An exposed histidine on a helix of bacterial thioredoxin, flanked by charged neighbours, marks the site addressed by this antibody Fv.

Target sequence: MHNVKNKAIILTNENFNHRVLENVLPVMVLFSASWSGSSDIMTPIIEQLALEFSSKLAFAKIDADKYGEISVKLGIDSVPTLLFFKNGRVVDRLTGVISKGKLGEKLKSLLEH

Starting heavy and light variable domains: VH: EVQLQQSGAELVRPGALVKLSCKASGFSIDLPQFHWVKQRPEQGLELIGWIHTDFGWTIYDPKFQDKASITADTSSNTAYLQLSSLTSEDTAVYYCARGGAGGMYYWGQGTTLTVSS VL: DIKMTQSPSSMSASLGESVTITCKASRDIDDALSWYQQKPWKSPKTLIYYADNLEDGVPSRFSGSGSGQDYSLTISSLESDDTATYYCLQRYKFPATFGSGTKLELK

Computed backbone of the complex, before any changes:
């Protein structure tokens, strides 16, 4: 899968399956909303990490309110929430803002397993 | 190795309901999706839909949405396809396939359904 | 719905030849395309996923290529075991749709 550098994939209900559930790379998905300042903080962090982890991880973002059906199916009840997908399954979940450093270490650990 | 064992051939009357099964066994990468594919005689393949077993999340091709119901029993590693209001158009071989990242990897042997008056 | 135009619908070729089967999508499908082989009275078998990734256990004479709307399956050095019908599938957008198939026969 070829992704544009420095940008998270923008998810919709149409591309969620092939970009996330069927992606051959692990995928980190940021659930955000336009009304959430704390979810806005996470966007530049994941874009910086996308540069650092290019070709090893895919990075994606979805509006949790606009795509509420997906949010409900995946158990998203607050934003920001990060879901980590590997081989089509959620392997980790983080709620709230997390520093770039801590998130980077989490991603390295995900790649090792 | 992963094996997908499908239920046996069915001969049913129009208007009936049938439930086909697909049991996965063997060593596998944990692949969360079961897919169902229809193939009528001398026709190509049609994807009916799939289920993501973690949350029971189902996705259907709209033309099958009123015909098919896909379920799974994770304790037995089995997926089901229920077809209702059967007509001659439902006569086909039905395949299950299991996949996840990268799509469908493992295919069952197929179940022949014949709808005959 | 995304239409997959697969060509040719059938072909004959000799042992050892190279053949190419194409699928054209009605829109960009972002490499979300797979290739399947189906022999008579058998279930389909996955050959290629995400346009150019070879499934484990599939001979390397099979290869996939393409991007955007245009995708190809190439079978180099044909063997008798390659007699089959080949299908592409887009999974970019549901409903996921198969091409109409290409029946390959050896001379």
């Amino acid at each position: 899968m070829h992704n544009v550098k420095n940008k998270a994939i923008i998810l919709t209900n149409e591309n969620f399956n092939h970009r996330v559930l069927e992606n051959v790379l692990p995928v980190m998905v940021l659930f955000s909303a336009s009304w959430s300042g704390s979810s806005d903080i996470m966007t530049p962090i994941i874009e910086q990490l996308a540069l650092e982890f290019s070709s090893k991880l895919a990075f994606a973002k979805i509006d949790a309110d606009k795509y509420g059906e997906i949010s409900v199916k995946l158990g998203i009840d607050s934003v920001p929430t990060l879901l980590f997908f590997k081989n089509g399954r959620v392997v980790d979940r983080l709620t709230g803002v997390i520093s770039k450093g801590k998130l980077g270490e989490k991603l390295k650990s995900l790649l090792e397993h | 190795e992963v094996q997908l064992q499908q239920s046996g051939a069915e001969l049913v009357r129009p208007g009936a309901l049938v439930k086909l099964s697909c049991k996965a066994s063997g060593f596998s990468i944990d692949l969360p999706q079961f897919h169902w594919v229809k193939q009528r005689p001398e026709q190509g393949l049609e994807l009916i839909g799939w289920i993501h077993t973690d949350f029971g999340w189902t996705i259907y091709d709209p033309k099958f949405q009123d015909k098919a119901s896909i379920t799974a029993d994770t304790s037995s590693n089995t997926a089901y396809l229920q077809l209702s209001s059967l007509t001659s158009e439902d006569t086909a071989v039905y395949y299950c396939a299991r996949g996840g990242a990268g799509g469908m990897y493992y295919w069952g042997q197929g179940t022949t359904l014949t709808v005959s008056s | 719905d995304i239409k997959m135009t697969q060509s040719p619908s059938s072909m004959s070729a000799s042992l050892g030849e190279s053949v190419t089967i194409t699928c054209k999508a009605s829109r960009d499908i972002d490499d979300a395309l797979s290739w399947y082989q189906q022999k008579p009275w058998k279930s389909p078998k996955t050959l290629i996923y995400y346009a150019d990734n070879l499934e484990d256990g599939v001979p390397s004479r099979f290869s996939g290529s393409g991007s955007g709307q245009d995708y190809s399956l190439t079978i180099s050095s044909l063997e008798s075991d390659d007699t089959a019908t080949y299908y592409c599938l887009q999974r970019y957008k549901f409903p996921a749709t198969f091409g109409s198939g290409t029946k390959l026969e050896l001379k």

Numbering runs sequentially along each chain, not by an antibody scheme. All structures and binding changes are computed, and none is confirmed by measurement.

At the outset, the light chain surrounds that histidine, target His18, and forms salt bridges with target Glu14, Arg19 and Glu22. The heavy chain covers target Phe16, Leu21 and Leu74 and pairs aspartates with target Arg89. Each candidate is compared with the parent sequence, the best design up to that point.

## Candidate 1

The interface after light-chain A32G/R91S is predicted to be more stable. Light-chain Ala32 gives up its packing on target His18, and Arg91 its salt bridge with target Glu22; both replacements only graze the target. Meanwhile heavy-chain Trp50 gains packing on target Leu21. Smaller side chains may let the domains settle better, though neither mutation can be credited alone. Both are carried forward.

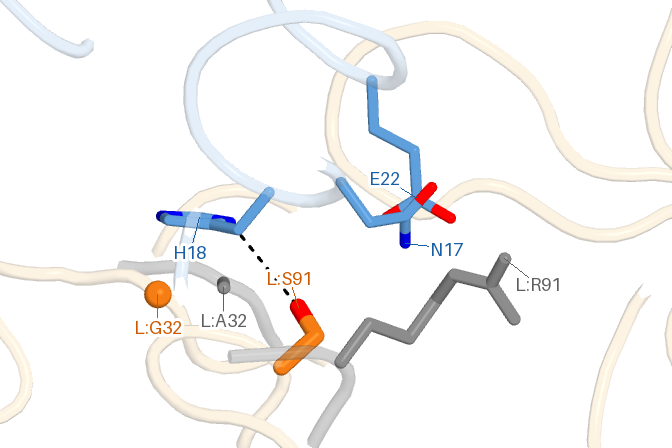
Light-chain A32G/R91S near target Asn17, His18 and Glu22, with old side chains gray, new ones orange and target residues blue. Dashes in these pictures mark polar contacts in a single prediction; the text counts only contacts that most of the models share.

## Candidate 2

Heavy-chain H35Y/W50Q produces much looser predicted binding, with no reliable pose. In the parent sequence, heavy-chain His35 skims target Glu22 and Trp50 lies against target Asn17 and Leu21. Glutamine probably cannot replace that broad ring, and tyrosine may crowd the glutamate.

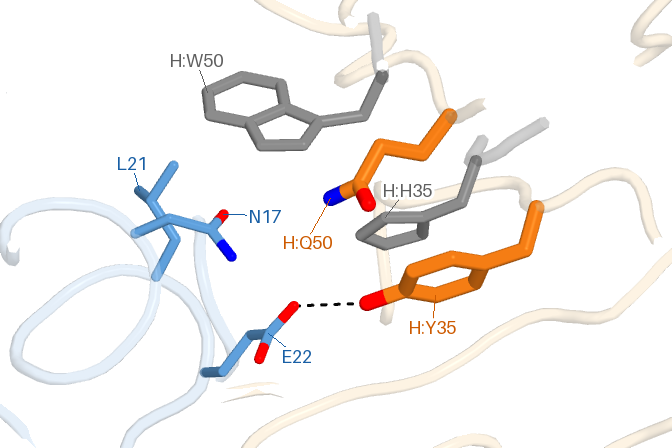
Heavy-chain H35Y/W50Q near target Asn17, Leu21 and Glu22.

## Candidate 3

Heavy-chain L31E with light-chain Y50T is expected to yield a far looser binder. The complex cannot be placed with confidence. Heavy-chain Leu31 has little contact to lose, but light-chain Tyr50 rests on target His18 and Val24, a span threonine is probably too short to cover.

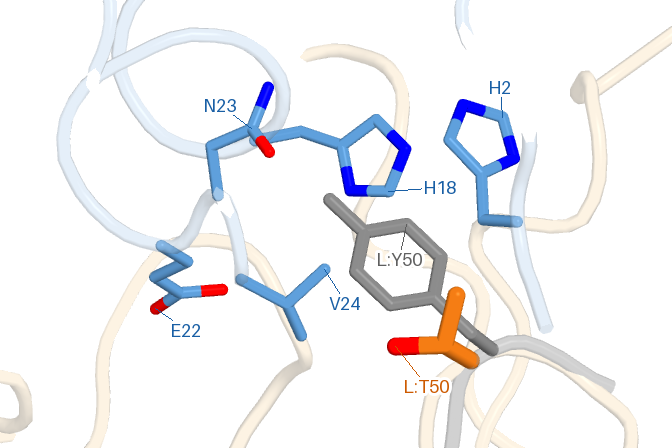
Light-chain Y50T laid onto the parent pose, with target His2, His18, Glu22, Asn23 and Val24.

## Candidate 4

Computed binding after heavy-chain A101Y with light-chain D30W is much weaker, and the pose is unresolved. Heavy-chain Ala101 sits against target Val24, where a ring may not fit. Light-chain Asp30 forms salt bridges with target Lys5 and Arg19, which neutral tryptophan cannot do.

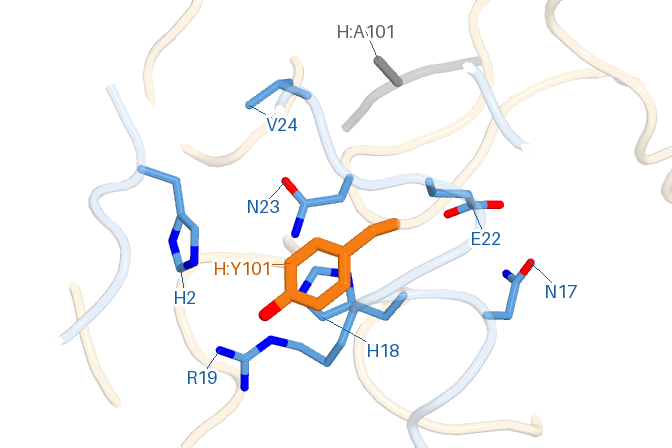
Heavy-chain A101Y laid onto the parent pose, near target His18, Glu22, Asn23 and Val24.

## Candidate 5

The modelled interface after heavy-chain G103V with light-chain D52G is far less stable, with no dependable arrangement. Heavy-chain Gly103 only brushes target Glu22, and light-chain Asp52 has no persistent contact. Lost contacts do not explain this; valine may distort the glycine-rich CDR-H3 loop.

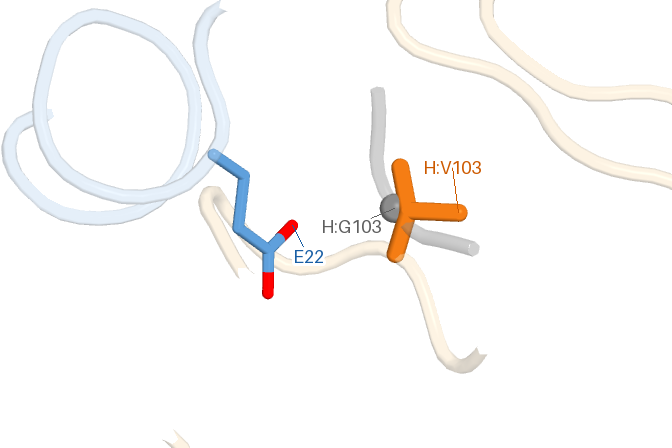
Heavy-chain G103V laid onto the parent pose, beside target Glu22.

## Candidate 6

Heavy-chain G100Q with light-chain F94W produces much looser predicted binding. No convincing pose emerges. Heavy-chain Gly100 lies close to target Glu22, perhaps leaving no room for a side chain. Light-chain Phe94 makes a backbone-to-backbone hydrogen bond with target Glu14, which a larger ring could displace.

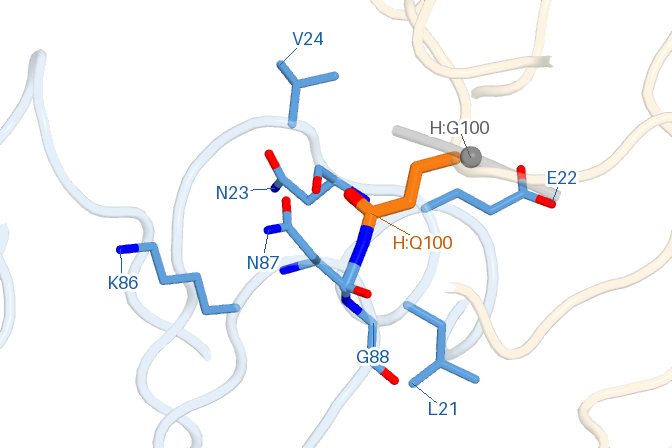
Heavy-chain G100Q near target Leu21, Glu22, Asn23 and Gly88.

## Candidate 7

Heavy-chain D30Q/F55Y/G100F is predicted to yield a far looser binder, again without a settled pose. Glutamine removes the charge that pairs heavy-chain Asp30 with target Arg89. Tyrosine adds a hydroxyl where heavy-chain Phe55 meets the nonpolar target Leu74 and Val90, and phenylalanine adds bulk to CDR-H3. Any of these could be responsible.

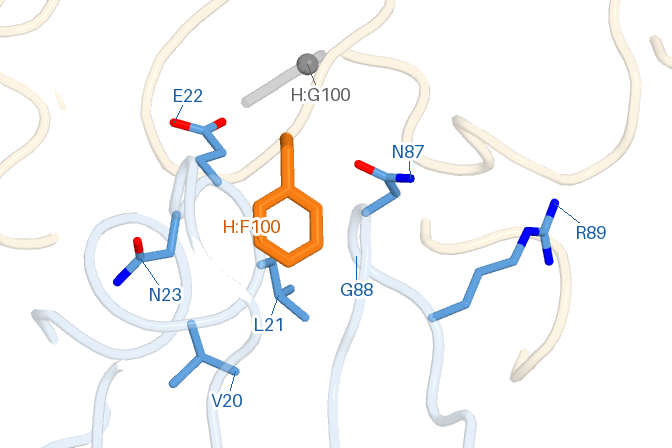
Heavy-chain G100F laid onto the parent pose, near target Leu21, Glu22, Gly88 and Arg89.

## Candidate 8

Expected binding after heavy-chain H52N/A101L is much weaker, and the docking is uncertain. Heavy-chain His52 both contacts target Leu21 and hydrogen-bonds to the backbone of target Gly88, a combination asparagine may not reproduce. Leucine, like tyrosine earlier, may overfill the space beside target Val24.

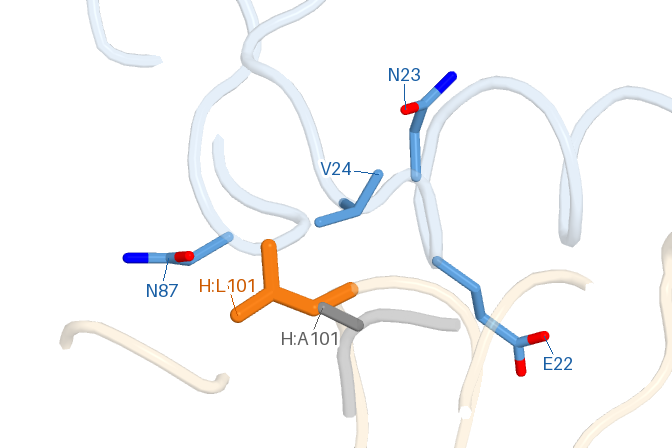
Heavy-chain A101L near target Glu22, Asn23, Val24 and Asn87.

## Candidate 9

The interface after heavy-chain H35E with light-chain D52S is predicted to be far less stable, with no trustworthy pose. Neither original residue makes firm contact. Glutamate at heavy-chain 35 could repel target Glu22, although the earlier result with tyrosine suggests that histidine's shape may matter too.

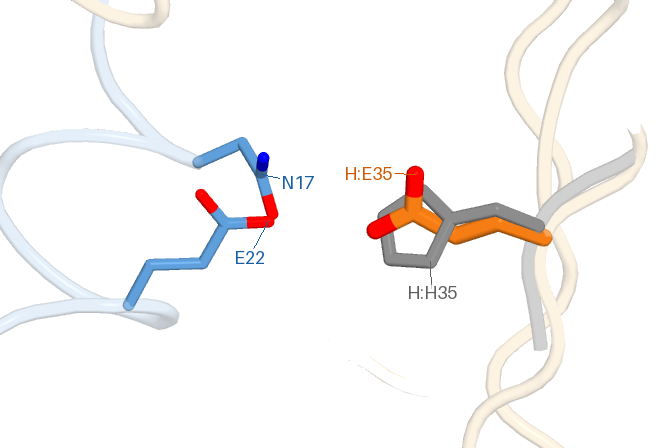
Heavy-chain H35E laid onto the parent pose, with target Asn17 and Glu22.

## Candidate 10

Light-chain S91H/K93L produces much looser computed binding and leaves the pose undetermined. Light-chain Lys93 lies along target Glu14 and forms a salt bridge with it, which leucine cannot keep. Histidine restores bulk where light-chain Ser91 just clears target His18 and Glu22.

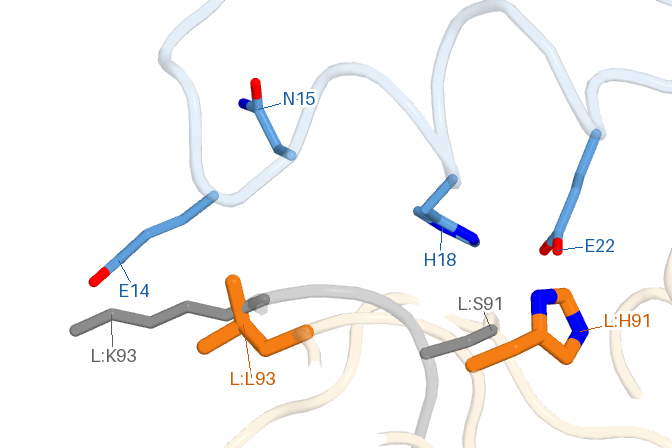
Light-chain S91H/K93L with target Glu14, Asn15, His18 and Glu22.

## Candidate 11

Heavy-chain G56D with light-chain Y92E is predicted to yield a far tighter binder. Where light-chain Tyr92 simply packs on target His18, glutamate contacts and hydrogen-bonds to both target Asn15 and His18 and forms a salt bridge with target Arg19. A carboxylate seems well matched to this cluster of hydrogen-bond donors. Heavy-chain Asp56 adds a backbone-mediated hydrogen bond with target Lys73, so the credit may be shared.

Nearby, light-chain Ser91 closes onto target His18, and light-chain Asp30 and Phe94 gain backbone hydrogen bonds with target Arg19 and Glu14, respectively. The gain comes despite heavy-chain Gly102 losing its bond to target Glu22, and light-chain Tyr50 and Lys93 losing some packing. Both mutations are carried forward.

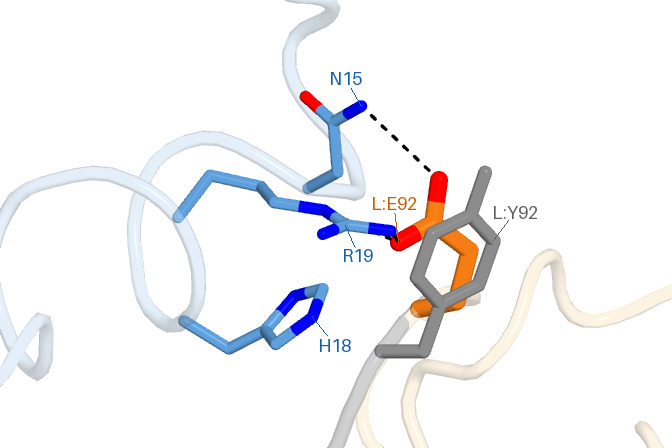
Light-chain Y92E with target Asn15, His18 and Arg19.

## Candidate 12

Predicted binding after heavy-chain L31G/W57L is much weaker, with no credible pose. Heavy-chain Trp57 spreads across target Phe16, Leu21, Ile70 and Lys73, and leucine probably leaves part of this largely nonpolar patch uncovered. Heavy-chain Leu31 hardly meets the target but may support its own loop.

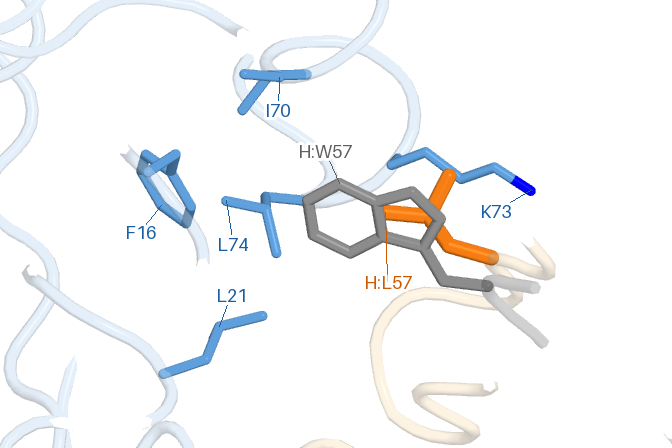
Heavy-chain W57L laid onto the parent pose, with target Phe16, Leu21, Ile70, Lys73 and Leu74.

## Candidate 13

The modelled interface after light-chain Y50H/D52E is less stable. Light-chain Tyr50 packs on target His18 and hydrogen-bonds to its backbone, whereas the shorter histidine only skims target His18 and Asn23. Light-chain Glu52 finds no lasting partner. Elsewhere, heavy-chain Asp54 loses packing on target Arg89, and light-chain Phe94 its bond to target Glu14.

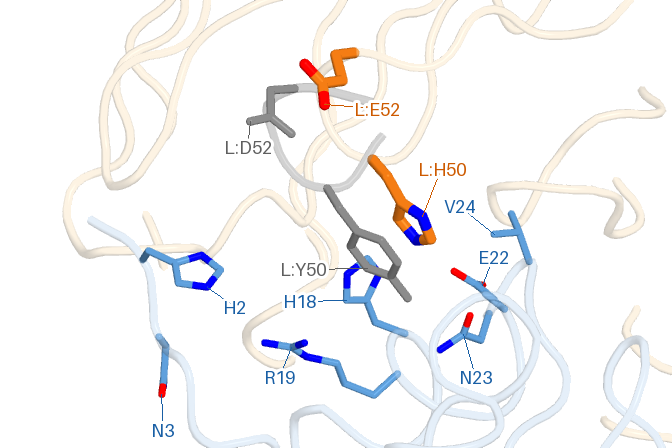
Light-chain Y50H/D52E near target His2, His18, Asn23 and Val24.

## Candidate 14

Light-chain Y50M/S91Y produces looser predicted binding. Methionine, lacking the ring and hydroxyl, makes only glancing contact with target His18 and Arg19. Light-chain Tyr91 still packs on target His18 but lacks the backbone hydrogen bond seen with serine. Light-chain Glu92 also loses its bond to target Asn15, suggesting that the loop shifts.

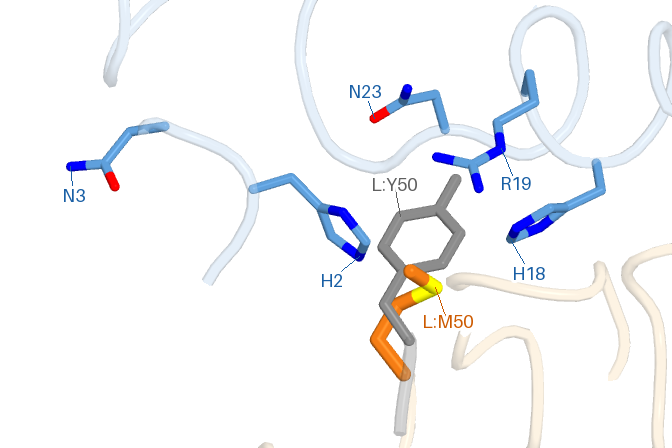
Light-chain Y50M near target His2, His18, Arg19 and Asn23.

## Candidate 15

Light-chain S91E/E92L is expected to yield a far looser binder. Light-chain Leu92 touches target His18 and Arg19 but forfeits glutamate's hydrogen bonds and salt bridge. The carboxylate, now at light-chain 91, sits close to the like-charged target Glu22. Net charge is unchanged, so its placement appears to be what counts.

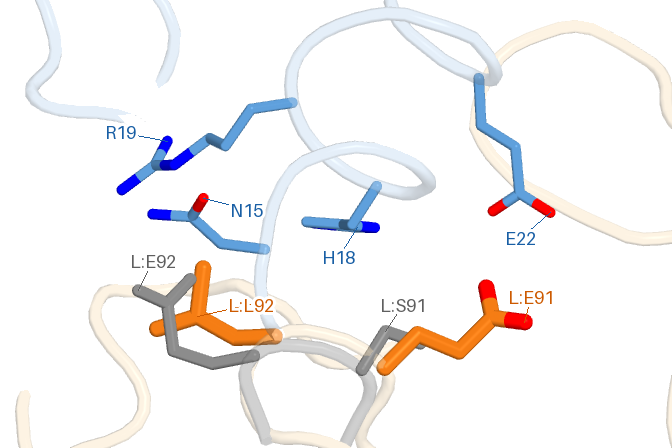
Light-chain S91E/E92L with target Asn15, His18, Arg19 and Glu22.

## Candidate 16

Predicted binding after heavy-chain S28T with light-chain D30E/F94E is stronger. Heavy-chain 28 has no sustained contact before or after, and light-chain Glu30 preserves aspartate's interactions with target Arg19. Light-chain Glu94 stays against target Glu14 and adds a hydrogen bond to target Asn17, unavailable to a phenyl ring. That is a plausible, though unisolated, source of the gain.

Light-chain Arg27 also gains a salt bridge with target Glu14, while light-chain Tyr50 trades its hydrogen bond to target His18 for bonds to target Asn23 and the Val24 backbone. All three mutations are kept.

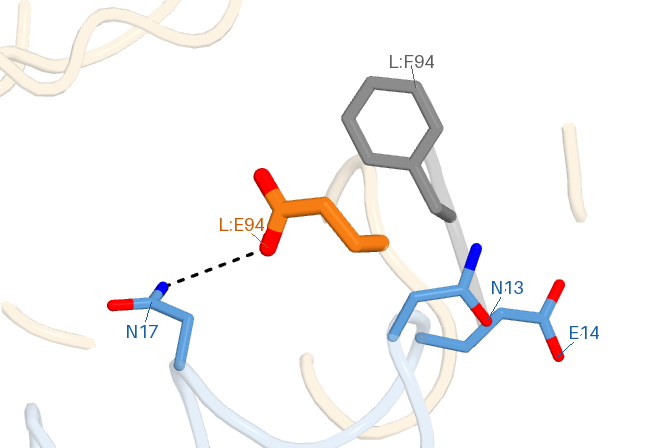
Light-chain F94E with target Asn13, Glu14 and Asn17.

## What the target asks of a binder

The best design is candidate 16, carrying heavy-chain S28T/G56D and light-chain D30E/A32G/R91S/Y92E/F94E. It has a confidently modelled interface and is predicted to bind far better than the start.

Final sequences: VH: EVQLQQSGAELVRPGALVKLSCKASGFTIDLPQFHWVKQRPEQGLELIGWIHTDFDWTIYDPKFQDKASITADTSSNTAYLQLSSLTSEDTAVYYCARGGAGGMYYWGQGTTLTVSS VL: DIKMTQSPSSMSASLGESVTITCKASRDIEDGLSWYQQKPWKSPKTLIYYADNLEDGVPSRFSGSGSGQDYSLTISSLESDDTATYYCLQSEKEPATFGSGTKLELK

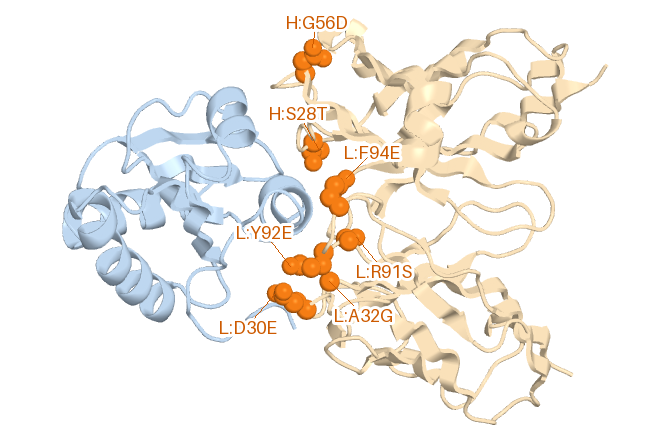
The final complex, with the target pale blue, the binder pale orange and side chains that differ from the start as orange spheres.

Because mutations always come in groups, preferences at single positions are inferences. On the polar side, the predictions favor acids at light-chain 30 and 92 for target Arg19, glutamate at light-chain 94 for target Asn17, and basic residues at light-chain 27 and 93 near target Glu14. Around target His18, they favor tyrosine at light-chain 50 and small residues at light-chain 32 and 91.

On the heavy-chain side, they favor keeping Trp50, His52, Phe55 and Trp57 over the patch around target Phe16, Leu21, Ile70 and Leu74. Heavy-chain Asp30 and Asp54 pair with target Arg89, and heavy-chain His35 ends up hydrogen-bonded to target Glu22.

The predictions argue against shrinking those aromatic side chains, enlarging heavy-chain 100, 101 or 103, and placing an acid beside target Glu22.